Designing a nanobody against a helical face of FAM136A

This site on FAM136A from Nannochloropsis gaditana poses a problem of mixed chemistry: its helices expose hydrophobic side chains among glutamines and acidic residues. A binder has to cover nonpolar surface without stripping water from polar groups that it cannot satisfy. All structures and binding effects here come from computation rather than measurement.

Target sequence: MTDPQARLQAAVTTCMDKLDRAYIRKLSKNAYSCMAACHDHSSYTSQDVQQCVGACSTGLQEINALISNELQYFQNRLQRCQQSCEDEVRDTQAKAGGGKPDPSQQAKLQGIYDKCVGKCVDTHLPLVNAMEAKLAGECKKRL

Starting nanobody: DVQLQASGGGSVQAGGSLRLSCVASQNIVKDYFMGWYRQVPGSQRERVALIVGKDIVYAGSVEGRFTISRDNAKNSIYLQMNNLKPEDSAVYYCRAFGLSSYWGQGTQVTVSS

This is the structural model for those sequences.
Amino acid sequence: MTDPQARLQAAVTTCMDKLDRAYIRKLSKNAYSCMAACHDHSSYTSQDVQQCVGACSTGLQEINALISNELQYFQNRLQRCQQSCEDEVRDTQAKAGGGKPDPSQQAKLQGIYDKCVGKCVDTHLPLVNAMEAKLAGECKKRL
Amino acid sequence: DVQLQASGGGSVQAGGSLRLSCVASQNIVKDYFMGWYRQVPGSQRERVALIVGKDIVYAGSVEGRFTISRDNAKNSIYLQMNNLKPEDSAVYYCRAFGLSSYWGQGTQVTVSS
């Protein structure tokens, strides 16, 4: 059984790699081609060239912002889930009388936390697929 | 319990450069999503740069000027800030997040005209 944090990071990394290979590299190539073409107009002033260049990257910048927002939304979901796991550990410790746990009780509390966090990952891995589909759709709109 | 120690802030003239560092107290930088955020008093924290696996996402306002990097052996991330502008003045925070979320204490960057 792979570490829950590592499983989560691998899933998100795979999602980002797929989006990069399928869409983002194409968007980047289009932006660079657009910027290069801005320099072909003999009638442009230096200011016109800079304005042209700036406009070429708008779609890519929008995609980067959407990626950031989706990752933040996803992280907020995980944080709430992880906080519930902390509450479960606190509740368990309170039932045992509270105070500083000995090594045996610390191991038990760690086991409860680890199992709870594992469930958090299980619950949120399918959301990575939804995020990928949404971001893929947004990328397609801009190709 | 994970602690993040951010450093490298300071005062610099517009057009100058600074390099921020963030060291984690435990060996987590490899396995967590890492990022830099900034905050001007009275505003919400703004995402500046994120590392997600091998992919990097920048805020549009800093793209081309800022570079985030990671050194897993030193359990650290960095933010190289070039061509600084007065609007980059803020407290900069590093963050490690995933199943848990950890914030550094922040380091002040001040860019004068």

Numbering is sequential along each chain, with no antibody scheme applied. Each candidate is compared with the parent sequence, meaning the best design so far. Edited residues always belong to the binder, and the residues they touch belong to the target.

1. The edits are tyrosine 32 to lysine in CDR1 and aspartate 55 to asparagine in CDR2. Tyr32 rests against target Gln5 and makes a backbone hydrogen bond to Gln9, while Asp55 touches Met16 near the like charges of Asp17 and Asp20. The variant is predicted to bind less tightly than the parent sequence. It has no reliable modelled position, but since neutralizing Asp55 should ease repulsion, the lost ring is the likelier cause.

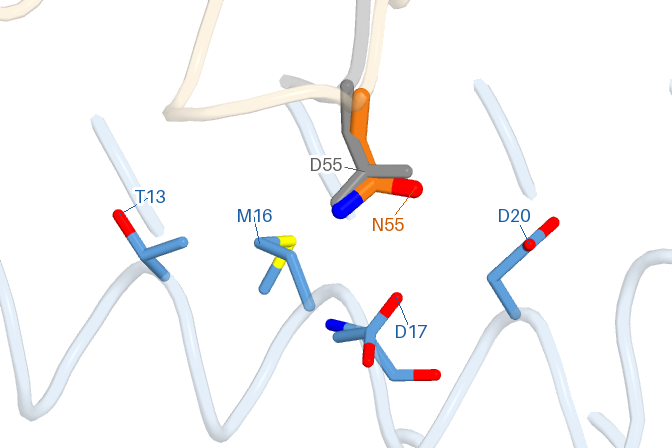
Aspartate 55 to asparagine near target Met16, Asp17 and Asp20, with the old side chain gray, the new one orange and target residues blue. Each close-up shows one of several predicted models, with close polar atoms joined by dashes; a bond that most other predictions lack is treated as absent in the text.

2. This candidate changes lysine 30 to serine in CDR1 and serine 100 to aspartate in CDR3. Lys30 makes a backbone hydrogen bond to target Gln9, and Ser100 grazes Gln75, Gln82 and Tyr113. The pair is predicted to impair binding severely. No dependable complex emerges, so the cost of dehydrating a carboxylate at position 100 is only one possible explanation.

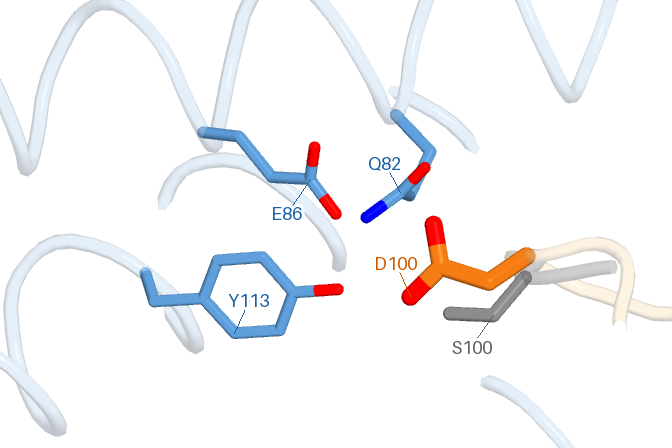
Serine 100 to aspartate, overlaid on the parent's pose beside target Gln82, Glu86 and Tyr113.

3. Here the edits are aspartate 31 to histidine (CDR1), valine 57 to threonine (CDR2) and phenylalanine 97 to asparagine (CDR3). Asp31 has a backbone hydrogen bond to target Gln5, Val57 meets Asn64, and Phe97 lies against Gln75. Assessed computationally, the binder underperforms the parent sequence. Its placement is uncertain, though making two nonpolar contact residues polar may weaken packing.

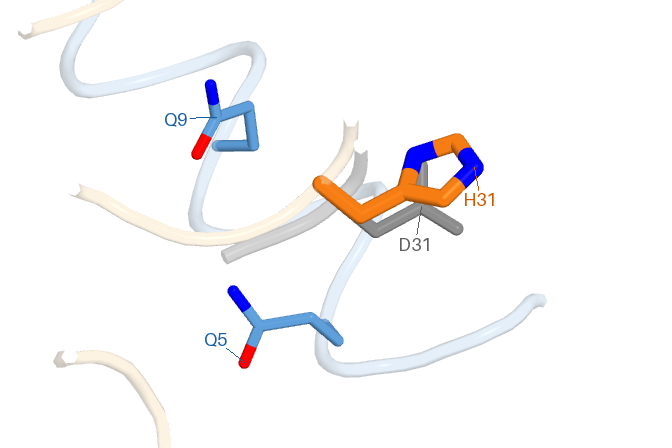
Aspartate 31 to histidine beside target Gln5 and Gln9.

4. Glycine 53 to leucine in CDR2 accompanies phenylalanine 97 to glycine and leucine 99 to lysine in CDR3. Gly53 skims target Gln9 and Thr13, and Phe97 contacts Gln75. Leu99 nestles among Pro4, Gln5, Leu8, Val117 and Val121, with a backbone hydrogen bond to Gln5. In silico, affinity falls far below that of the parent sequence. The new contacts cannot be trusted, but putting a charge into Leu99's largely hydrophobic surroundings is probably costly.

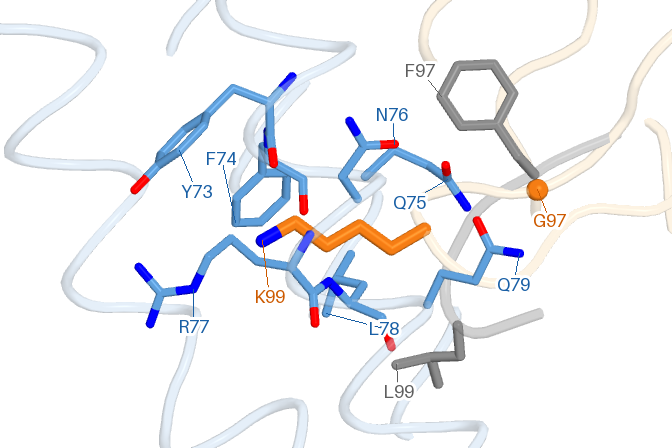
Leucine 99 to lysine and phenylalanine 97 to glycine, overlaid on the parent's pose along target Tyr73 to Gln79.

5. The edits are aspartate 31 to valine, valine 52 to isoleucine and leucine 99 to isoleucine. Asp31 bonds to target Gln5, Val52 in CDR2 covers Val12 and Met16, and Leu99 occupies the patch around Leu8. The modelled complex is much weaker than that of the parent sequence. It has no well-defined arrangement. Both isoleucines preserve hydrophobicity, so shape may matter at these positions, although the Asp31 edit could also be responsible.

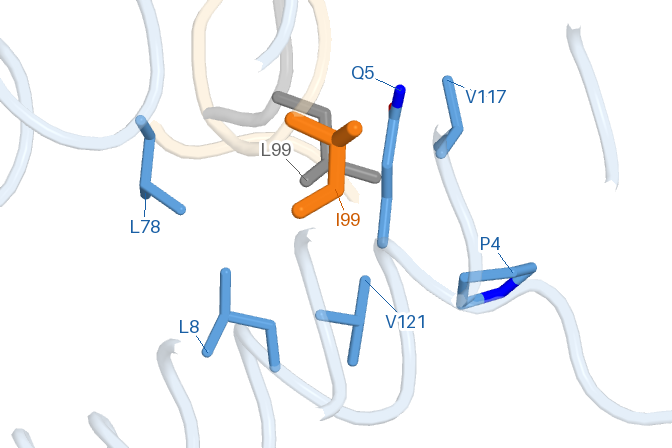
Leucine 99 to isoleucine among target Leu8, Leu78, Val117 and Val121.

6. This candidate combines aspartate 31 to glutamate, tyrosine 32 to aspartate and valine 52 to tyrosine. Between them, the two CDR1 residues hold target Gln5 and Gln9, while Val52 sits on Val12 and Met16. The edits probably impair binding greatly, according to the prediction. Without a credible structure, I can only suggest that tyrosine crowds position 52 and aspartate cannot replace the ring at 32.

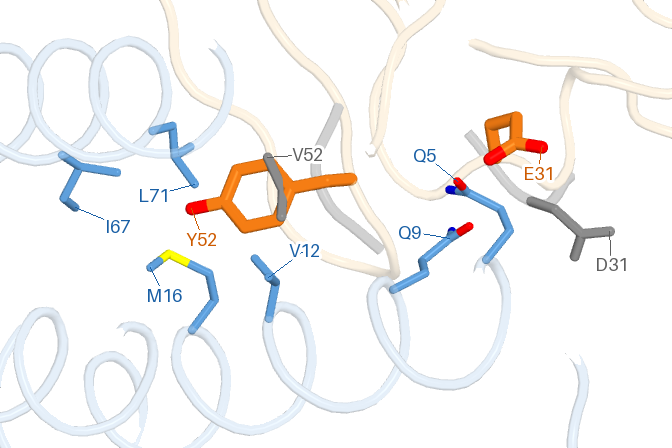
Valine 52 to tyrosine and aspartate 31 to glutamate, overlaid on the parent's pose near target Gln5, Gln9, Val12 and Met16.

7. Within CDR2, the edits are glycine 53 to phenylalanine, aspartate 55 to phenylalanine and tyrosine 58 to leucine. Gly53 lies at the edge of target Gln9 and Thr13, Asp55 touches Met16, and Tyr58 brushes Asn64. In the computed assessment, the binder performs about like the parent sequence, which is retained. Phe53 now meets Thr13 and Phe55 spreads over Met16, Asp17 and Asp20, but binder Val52 loses Met16. The gains and the loss may cancel.

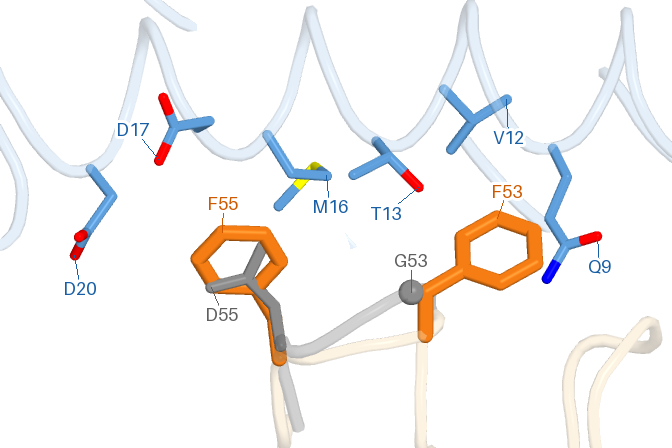
Aspartate 55 to phenylalanine and glycine 53 to phenylalanine near target Thr13, Met16, Asp17 and Asp20.

8. The edits are leucine 50 to phenylalanine in CDR2, aspartate 55 to serine and serine 100 to tyrosine. Leu50 only just reaches target Ser68 and Leu71, Asp55 sits by Met16 and the acidic pair, and Ser100 grazes Gln75, Gln82 and Tyr113. In silico, affinity improves over the parent sequence, and all three edits carry forward. Phe50 presses on Leu71, while Tyr100 lies against Gln82 and Tyr113 and hydrogen-bonds to the latter. Ser55 makes little contact but removes a repulsive charge. Together these changes seem to outweigh binder Leu99's lost packing against Pro4, Gln5 and Leu8.

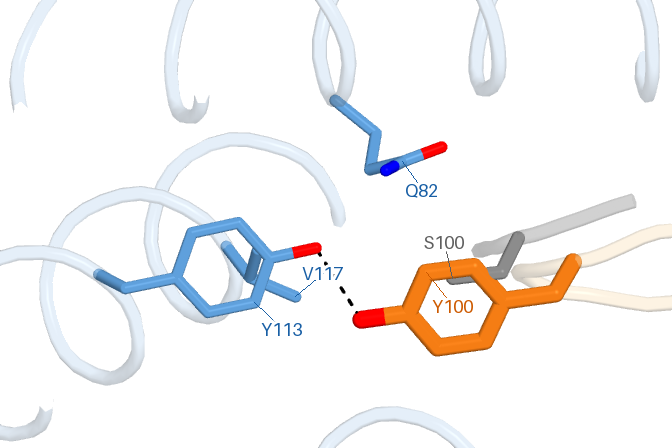
Serine 100 to tyrosine beside target Gln82, Tyr113 and Val117.

9. This candidate changes tyrosine 32 to serine, tyrosine 58 to arginine and glycine 98 to alanine. Tyr32 rests on target Gln5, Tyr58 brushes Asn64, and Gly98 in CDR3 makes a backbone hydrogen bond to Gln75. The variant is expected to bind far less tightly than the parent sequence. Its contacts are unresolved. Losing the Tyr32 ring is again a suspect, and alanine may restrict a backbone shape that glycine permits.

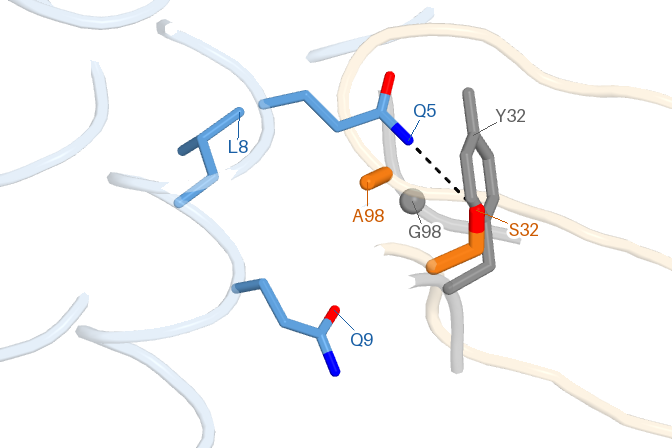
Glycine 98 to alanine and tyrosine 32 to serine, with target Gln5, Leu8 and Gln9.

10. Lysine 30 to serine comes with aspartate 31 to phenylalanine and tyrosine 100 to asparagine. Lys30 and Asp31 make backbone hydrogen bonds to target Gln9 and Gln5 respectively, and Tyr100 engages Gln82 and Tyr113. These edits are predicted to impair binding badly. The binder cannot be placed with confidence, but asparagine is plausibly too short to reproduce the tyrosine's contacts.

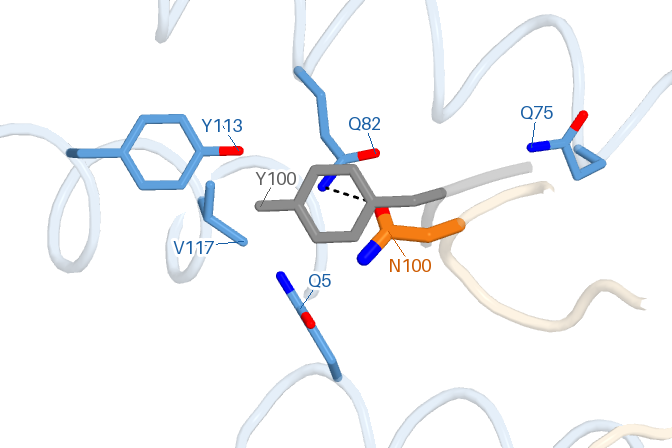
Tyrosine 100 to asparagine near target Gln75, Gln82 and Tyr113.

11. The edits are phenylalanine 33 to isoleucine in CDR1 and serine 55 to phenylalanine. Phe33 covers target Gln9 and Val12, whereas Ser55 hardly reaches Met16 and Asp17. Assessed computationally, the binder far outperforms the parent sequence, and both edits are kept. Ile33 contacts Leu71, and Phe55 settles against Met16, Asp20, Ile24 and Ile67. Burying that mostly nonpolar patch is a likely benefit. However, Phe55 reaches neither isoleucine in candidate 7, where there is no net gain, so its value may depend on Ile33 or other differences in its surroundings.

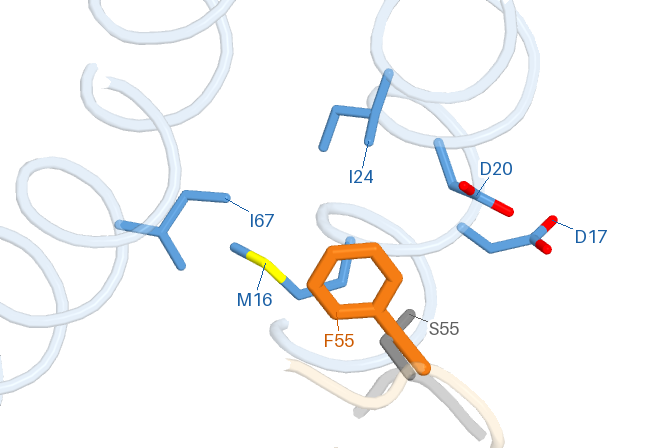
Serine 55 to phenylalanine among target Met16, Asp20, Ile24 and Ile67.

12. This candidate combines lysine 30 to serine, valine 52 to alanine and valine 57 to leucine. Lys30 now only skims target Gln9, Val52 covers Val12, Thr13 and Met16, and Val57 meets Asn64. In silico, affinity declines steeply relative to the parent sequence. Ala52 keeps only Thr13, and Leu57 adds Ile67 while binder Phe55 loses it. Poorer packing in CDR2 probably outweighs the new contacts from binder Ile33 to Gln9 and Val12 and from binder Arg95 to Gln79.

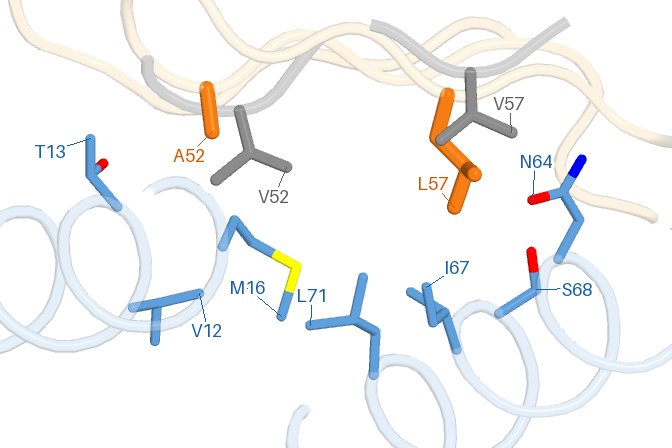
Valine 52 to alanine and valine 57 to leucine near target Val12, Thr13, Met16, Asn64 and Ile67.

13. The edits, all in CDR2, are phenylalanine 50 to leucine, lysine 54 to glutamine and tyrosine 58 to leucine. Phe50 touches target Ser68 and Leu71, Lys54 has no consistent partner, and Tyr58 brushes Gln61 and Asn64. The modelled complex is tighter than that of the parent sequence, so all three carry forward. Leu50 keeps Ser68, Gln54 stays free, Leu58 grazes Asn64, and binder Tyr32 regains its backbone hydrogen bond to Gln9. These contacts do not clearly explain the gain, though a ring at 50 is evidently dispensable here.

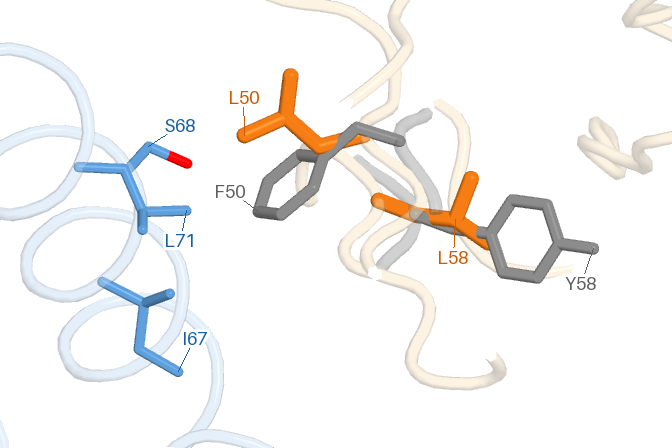
Phenylalanine 50 to leucine and tyrosine 58 to leucine, with target Ile67, Ser68 and Leu71.

14. Isoleucine 56 to proline in CDR2 is paired with phenylalanine 97 to isoleucine. Ile56 makes no lasting contact, while Phe97 lies against target Leu71 and Gln75. The pair is predicted to make little difference to binding, and the parent sequence stays. Ile97 retains only Gln75, and binder Arg95 loses its hydrogen bond to Gln72. A new backbone bond from binder Ile33 to Gln9 and contact from binder Val57 to Ile67 may compensate.

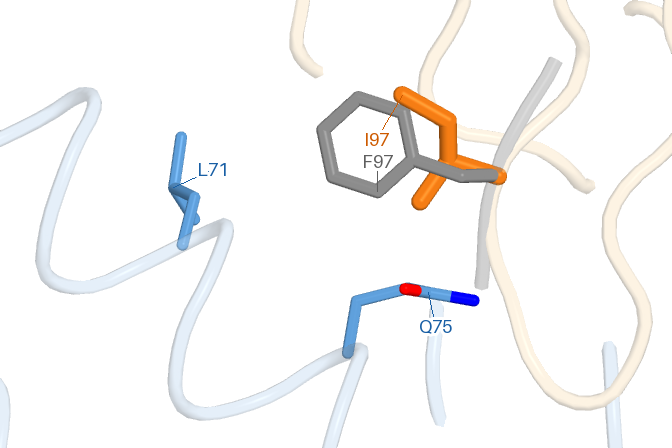
Phenylalanine 97 to isoleucine beside target Leu71 and Gln75.

15. The edits are leucine 58 to glutamate, phenylalanine 97 to lysine and leucine 99 to phenylalanine. Leu58 grazes target Asn64, Phe97 covers Leu71 and Gln75, and Leu99 fits among Gln5, Leu8, Val117 and Val121. In the computed assessment, the binder falls far short of the parent sequence. No trustworthy geometry results, but lysine may suit Leu71 poorly, and a ring may not fit the space that Leu99 fills.

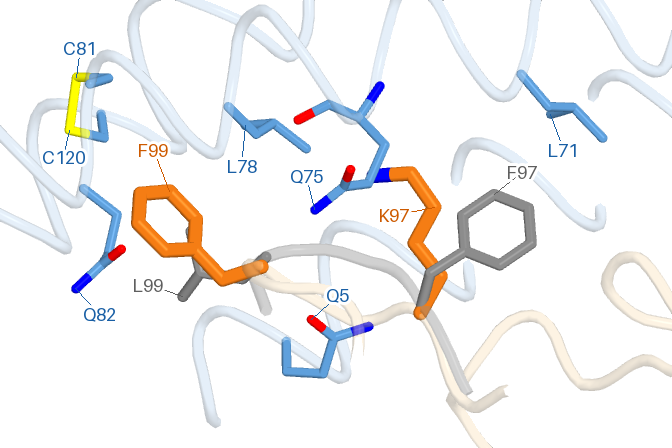
Leucine 99 to phenylalanine and phenylalanine 97 to lysine, overlaid on the parent's pose near target Gln5, Leu71, Gln75 and Leu78.

16. This candidate changes leucine 50 to methionine and valine 57 to glutamate. Leu50 touches target Ser68, and Val57 touches Asn64. In silico, affinity drops sharply from that of the parent sequence. Met50 adds Leu71, Glu57 shifts to Ser68, and binder Asp31 loses its hold on Gln5 and Ala6 while also leaving the like-charged Asp3. Binder Tyr32, Ile33 and Gln54 gain contacts with Gln9, Val12 and Arg25 respectively. The picture is mixed, but partly burying the glutamate's charge is a plausible cost.

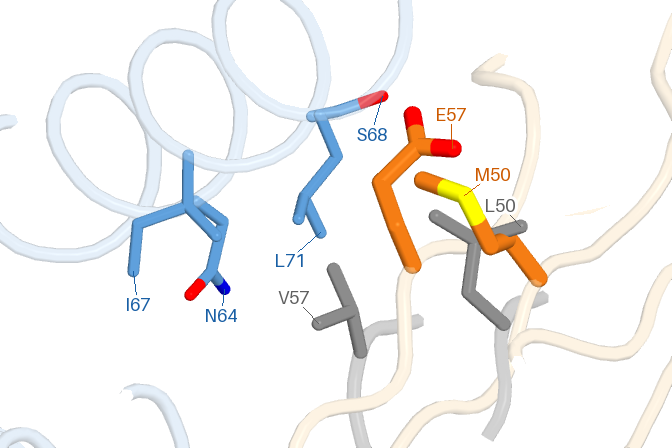
Valine 57 to glutamate and leucine 50 to methionine near target Asn64, Ser68 and Leu71.

17. The edits are valine 52 to phenylalanine and tyrosine 100 to leucine. Val52 sits on target Val12 and Met16, while Tyr100 rests on Gln82 and hydrogen-bonds to Tyr113. The variant is predicted to bind much less tightly than the parent sequence. Its orientation is uncertain, but phenylalanine may overfill position 52, and leucine offers no side-chain hydrogen bond.

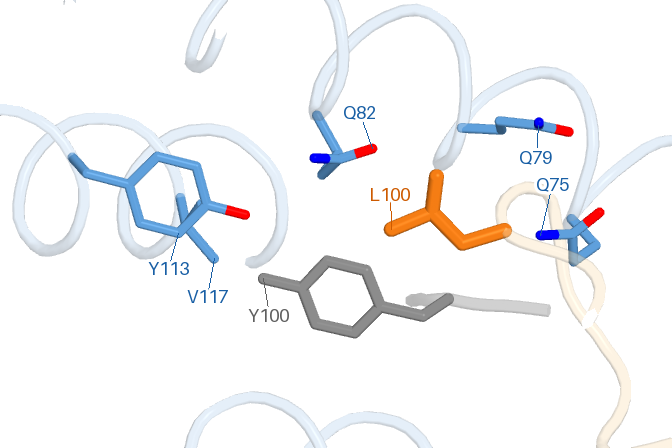
Tyrosine 100 to leucine, overlaid on the parent's pose near target Gln79, Gln82 and Tyr113.

The best design is candidate 13, which is predicted to bind far better than the start. Its net edits are phenylalanine 33 to isoleucine, lysine 54 to glutamine, aspartate 55 to phenylalanine, tyrosine 58 to leucine and serine 100 to tyrosine, and its interface is modelled with confidence.

Final sequence: DVQLQASGGGSVQAGGSLRLSCVASQNIVKDYIMGWYRQVPGSQRERVALIVGQFIVLAGSVEGRFTISRDNAKNSIYLQMNNLKPEDSAVYYCRAFGLYSYWGQGTQVTVSS

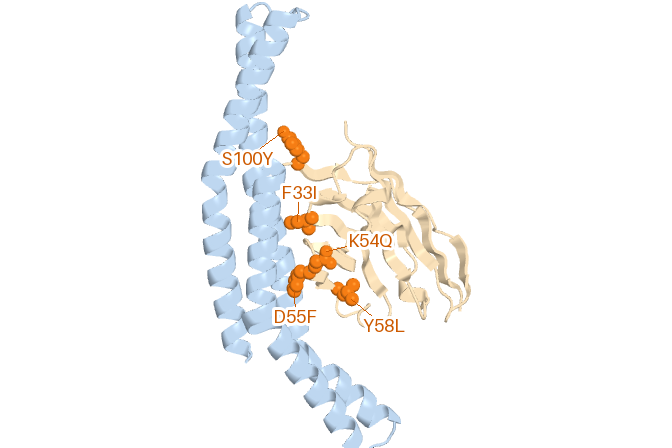
The whole final complex, with the target pale blue, the binder pale orange and side chains that differ from the start as orange spheres.

For this target, the predictions favor closely fitted hydrophobic side chains bordered by hydrogen bonds. In CDR2, that means an aromatic Phe55 over target Met16, Ile24 and Ile67, with compact valines at 52 and 57. In CDR3, it means a nonpolar residue at 97, Leu99 against target Leu8, Val117 and Val121, and Tyr100 reaching target Gln82 and Tyr113. In CDR1, Asp31 and Tyr32 hold the region around target Gln5 and Gln9, while Ile33 meets target Leu71. Binder Arg47 and Arg95, which are never edited, hydrogen-bond to target Ser68 and Gln72.

Because every candidate bundles edits, preferences at single positions remain inferences. With that caution, the predictions favor keeping Lys30, Asp31 and the ring at 32, and leaving the shapes of Val52 and Leu99 alone. They argue against an acid facing target Asp17 and Asp20, and against charged side chains at binder positions 57, 97, 99 and 100.